Shaping a minibinder for a Streptomyces primase/polymerase

A protein surface that mixes charged side chains with exposed hydrophobic ones poses a double problem: a binder has to cover the greasy parts without cutting the charges off from water or a partner. Here that surface belongs to the N-terminal region of a bifunctional DNA primase/polymerase from Streptomyces, and the binder is a helical protein of 68 residues.

Target sequence: MTQHHPFAVNPREDWLASSSRLPGKAHDHWYRQGRPALLPTGVIFDAVRMPAVLVHAAVGSAEPDSVAGELSKILKGPVIAETGWYYALVPPRTTETWRSPLAVVRGRGAWLTVPRVDHTKPRHSGCHWSVPVEQVGKLCDPAGAAELLQVGRERLEDSER

Starting binder: SKEEERLELIDYLIDAYAEVVAAGNPEKKDLLHFILTFLAKNPDATSELIGKTIDEILEYARKVKKAQ

Nothing here is measured in a lab; the structures are computed, and so is every outcome. In the starting model, binder helix 1 runs past target R21, K25, H29 and R35, and joins helix 2 in packing around target W111. Each mutant is compared with the parent sequence, meaning the best design so far.

The first mutant is T37R, and its predicted effect is strongly unfavorable for binding. Binder T37, on helix 2, only grazes target G109, A110 and W111. With arginine there, the binder can no longer be placed reliably, perhaps because so long a side chain has too little room.

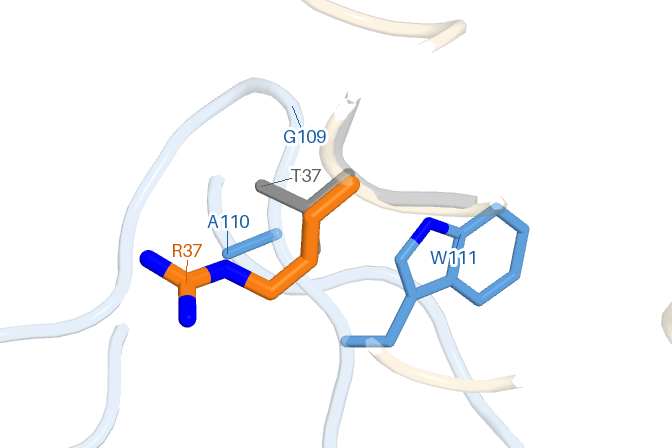
T37R laid onto the parent's pose near target G109, A110 and W111, with the old side chain gray, the new one orange and target residues blue. Throughout, dashed lines are the polar contacts of just the one model drawn; the text goes by what most predictions agree on, which may be fewer bonds.

Predicted binding after A18N deteriorates sharply. Binder A18, on helix 1, rests against target H29 and makes a backbone hydrogen bond to target R35. The mutant has no trustworthy pose, but one plausible cost is burying a polar amide without suitable hydrogen-bond partners.

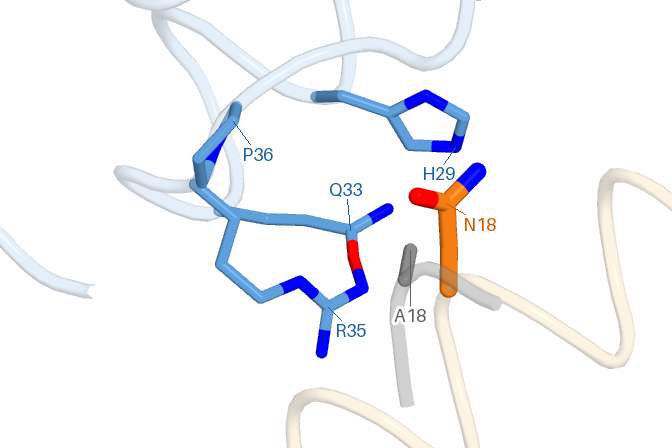
A18N with target H29, Q33, R35 and P36.

When H33D is introduced into the parent sequence, modelled binding is greatly weakened. Binder H33, on helix 2, lies against target W111 and hydrogen-bonds to its backbone and to target R106. The mutant's placement is uncertain; aspartate is shorter and has no ring, so it probably cannot combine these roles.

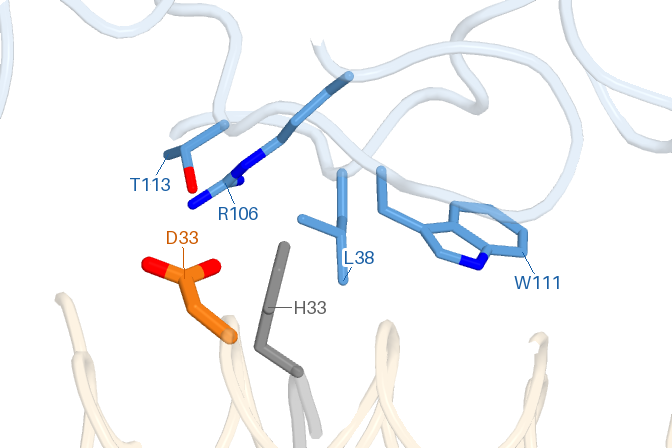
H33D with target L38, R106, W111 and T113.

For T37Q, the computed effect on binding is strongly unfavorable. The threonine's light touch on target G109, A110 and W111 gives way to a poorly defined complex. Since neutral glutamine fares like arginine, length seems a likelier problem than charge.

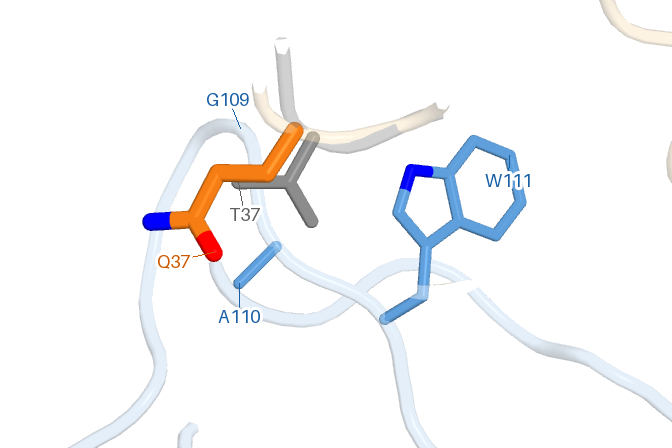
T37Q beside target G109, A110 and W111.

Predicted binding after A18F improves. The phenylalanine keeps alanine's packing against target H29 and extends it across R35, P36, A37 and L38, suggesting that there is room for more nonpolar surface here. Nearby contacts shift too: binder E3 gains a salt bridge to target R21, binder D11 moves its bridge from target R21 to K25, and binder Y17 and V21 lose their packing on target T113 and P36, respectively. A18F is carried forward.

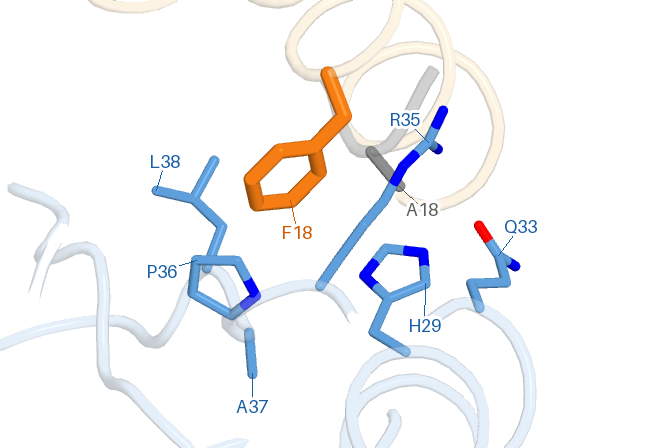
A18F with target H29, Q33 and R35 through L38.

With A40D introduced into this new parent sequence, expected binding is much weaker. Both alanine and aspartate at this helix 2 position sit against target G109, so the contacts alone do not explain the loss. A carboxylate pressed against glycine may give up water and get nothing in return.

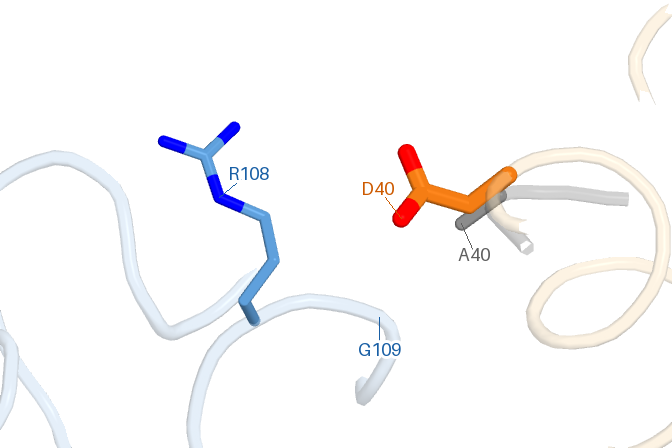
A40D near target R108 and G109.

The change E59A is predicted to be about neutral for binding. This position lies on binder helix 4, where neither side chain keeps up a contact with the target. The parent sequence retains E59.

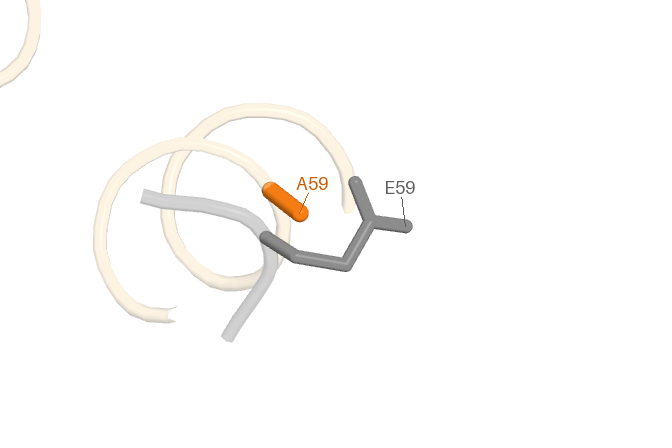
E59A, with no target residue close enough to draw.

Computed binding after H33D, now made alongside F18, deteriorates severely. In this parent the histidine packs against target W111, whereas the aspartate forms a salt bridge with target R106. A new ion pair looks attractive, but it apparently cannot repay the loss of ring packing.

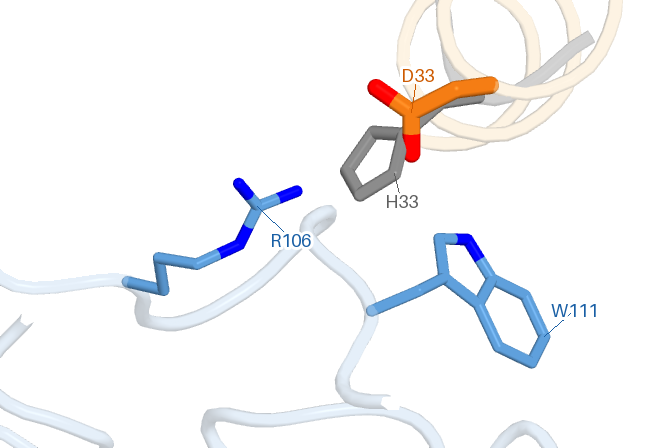
H33D with target R106 and W111.

When R6F is introduced, predicted binding is weakened. Binder R6, on helix 1, has no lasting target contact, and the phenylalanine only brushes target R21. Binder E3 and K41 gain packing on target R21 and G109, respectively, which does not account for the decline. Arginine may simply suit the binder's own helix better.

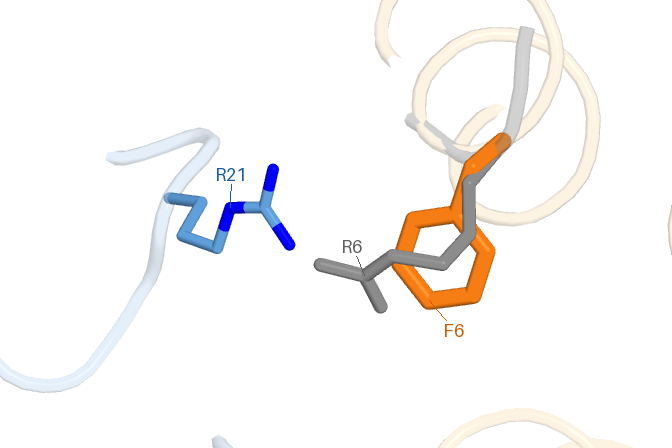
R6F near target R21.

For A40L, the modelled effect on binding is unfavorable. Leucine reaches beyond target G109 to A110 and W111, and binder K41 also settles against target G109. More contact need not mean a better fit: taken with A40D, this suggests that a small side chain lets helix 2 sit close to the target.

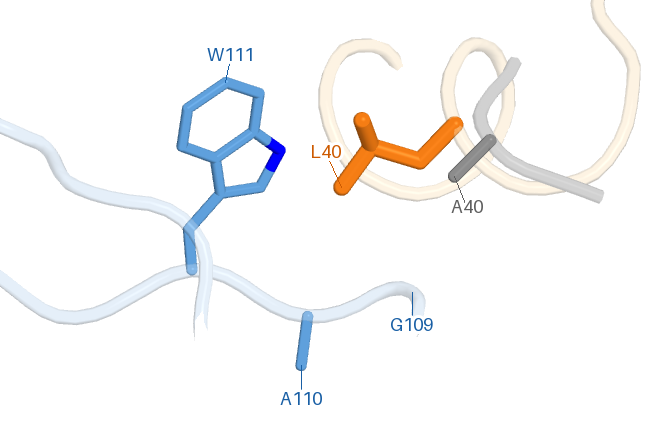
A40L with target G109, A110 and W111.

Expected binding after Y17L falls steeply. Binder Y17, on helix 1, leans on target L38, and the leucine mutant has no dependable docking arrangement. Leucine is hydrophobic too, so the tyrosine's flat ring, reach or hydroxyl probably matters.

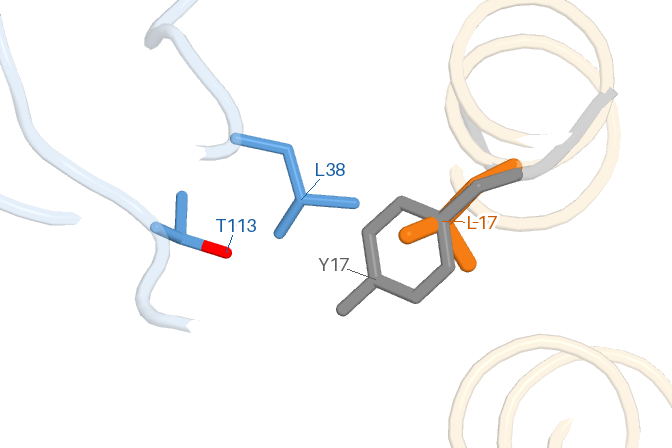
Y17L laid onto the parent's pose, with target L38 and T113.

Introducing L7F into the parent sequence greatly weakens predicted binding. Binder L7, early in helix 1, nestles against target R21 and L22. The mutant's contacts cannot be read with confidence, but a broad, rigid ring may not fit where the branched leucine does.

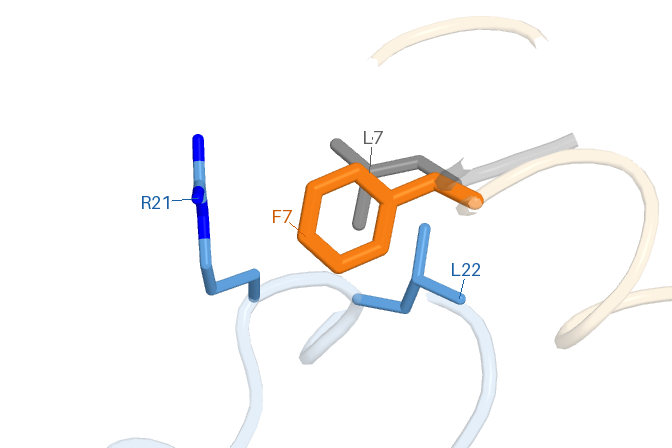
L7F beside target R21 and L22.

The computed effect of Y17W is strongly unfavorable for binding. Tryptophan meets target L38 just as tyrosine does, so the contacts leave the drop unexplained. With both a smaller and a larger hydrophobic residue faring badly, this position appears to prefer tyrosine's particular shape or its hydroxyl.

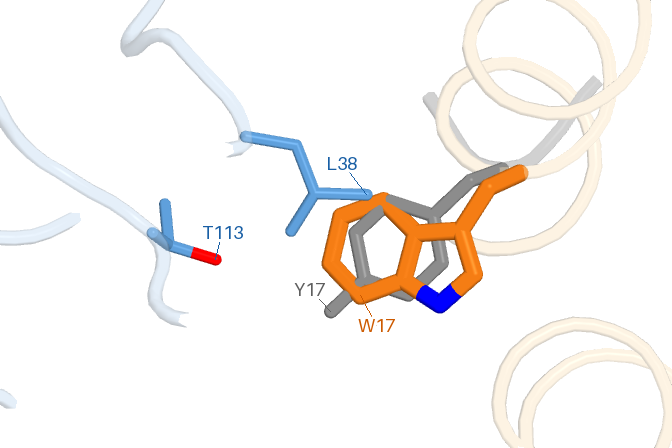
Y17W with target L38 and T113.

Modelled binding after T37S remains comparable. Where threonine skims target G109, A110 and W111, serine hydrogen-bonds to the backbone of target G109. The bond brings no clear gain, but tolerance of serine fits the idea that this position needs a short side chain. The parent sequence keeps T37.

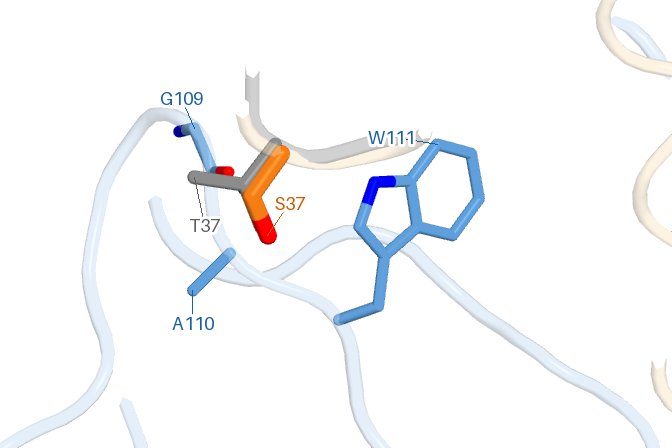
T37S beside target G109, A110 and W111.

When F38M is introduced, binding is predicted to weaken. Neither residue at this helix 2 position steadily touches the target, although binder A40 gains packing on target W111, and binder K41 on target G109. These gains offer no explanation; the phenylalanine may instead support the binder's own fold.

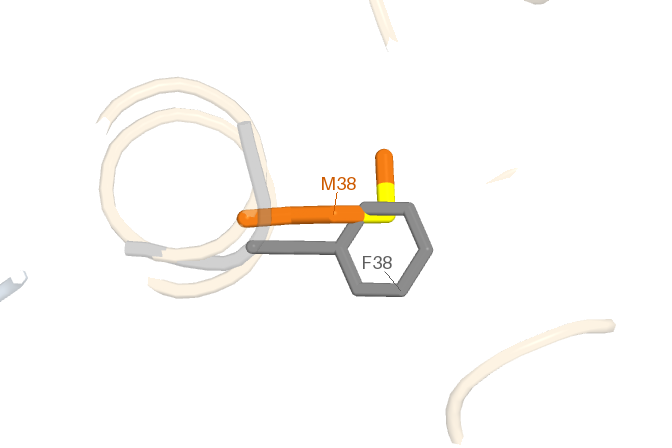
F38M, with no target residue near enough to show.

For A22D, the predicted effect is favorable for binding. In the parent sequence, binder A22 on helix 1 has no persistent target contact, while aspartate reaches target R35 and forms a salt bridge. Unlike H33D, this change adds an ion pair without giving up any packing, which may be why it helps. D22 joins F18 in the parent sequence.

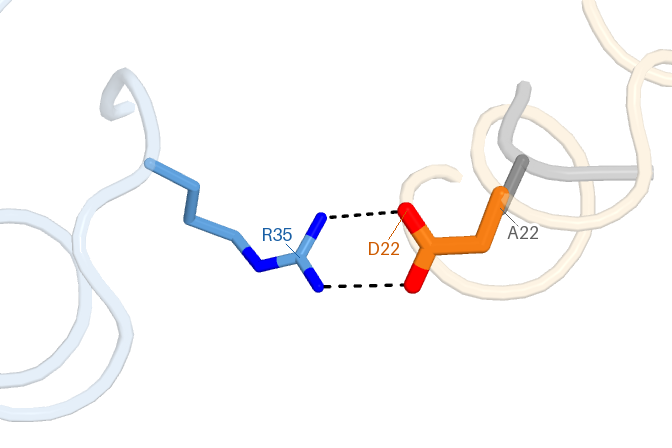
A22D with target R35.

Computed binding after D11I deteriorates sharply. Binder D11, on helix 1, lies along target K25 and forms a salt bridge with it, whereas the isoleucine mutant yields no convincing complex. The likely cost is taking a negative partner away from a positively charged stretch of the target.

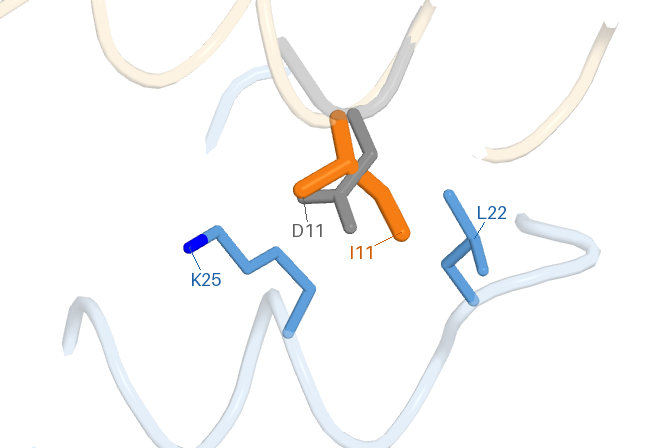
D11I near target L22 and K25.

When F18V is introduced into the parent sequence, predicted binding is improved. Valine still touches target H29, R35 and A37, but lets go of P36 and L38. Binder D15 gains a hydrogen bond to target H29, binder Y17 packs against target T113 again, and the salt bridge from binder D11 returns from target K25 to R21. Binder E3 loses its bridge to target R21, and binder I14 its packing on target K25. Valine may offer more nonpolar contact than alanine while letting helix 1 settle better than phenylalanine does, though it is tested only alongside D22. The change is kept.

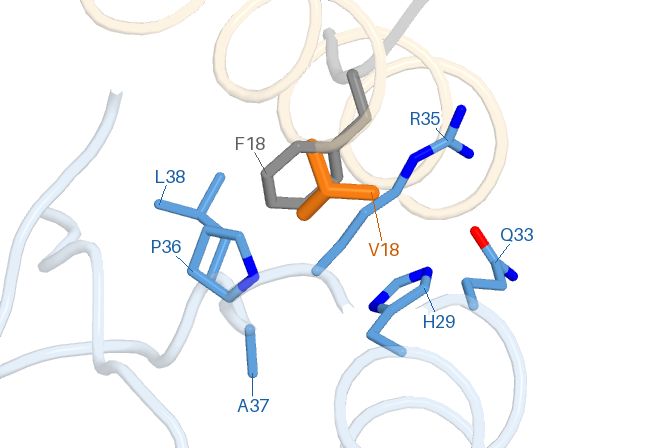
F18V with target H29, Q33 and R35 through L38.

The best design overall is therefore A18V/A22D relative to the start. Its interface is modelled with confidence, and its predicted binding is far better than that of the starting binder.

Final sequence: SKEEERLELIDYLIDAYVEVVDAGNPEKKDLLHFILTFLAKNPDATSELIGKTIDEILEYARKVKKAQ

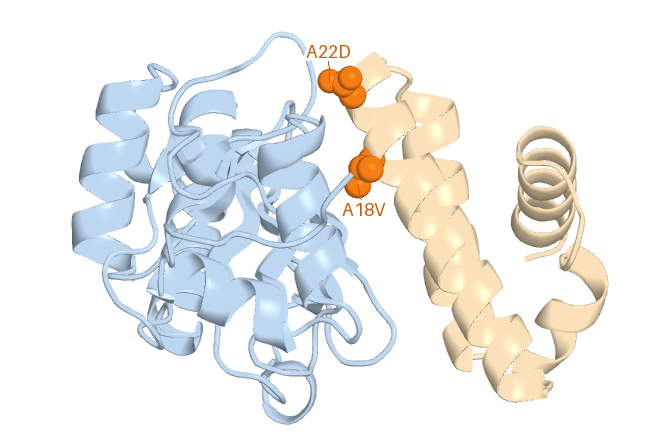
The final complex, with the target pale blue, the binder pale orange and the side chains of A18V/A22D as orange spheres.

The predictions favor a binder whose helix 1 offers acidic side chains to the target's basic ones: binder D11 to target R21, D15 to target K25, and D22 to target R35. Between these charges they favor closely fitted packing, with leucine at binder position 7, tyrosine at 17 against target L38 and T113, and a nonpolar residue at 18, where compact valine gives the best design.

Around target W111, the favored arrangement keeps binder H33 for its ring and hydrogen bonds, a short threonine or serine at 37, and alanine at 40. Binder I10, I14 and L36 also cover that tryptophan, and binder K29 pairs with target E82, but their roles, like that of binder D15, are not tested by any change.

The predictions argue against long side chains at binder position 37, bulk or negative charge at 40, a polar amide at 18, larger rings at 7 or 17, leucine at 17, and a hydrophobic replacement for D11. They also favor leaving binder R6 and F38 in place, although neither steadily touches the target. A new salt bridge looks most useful where it adds to the existing packing and displaces none of it.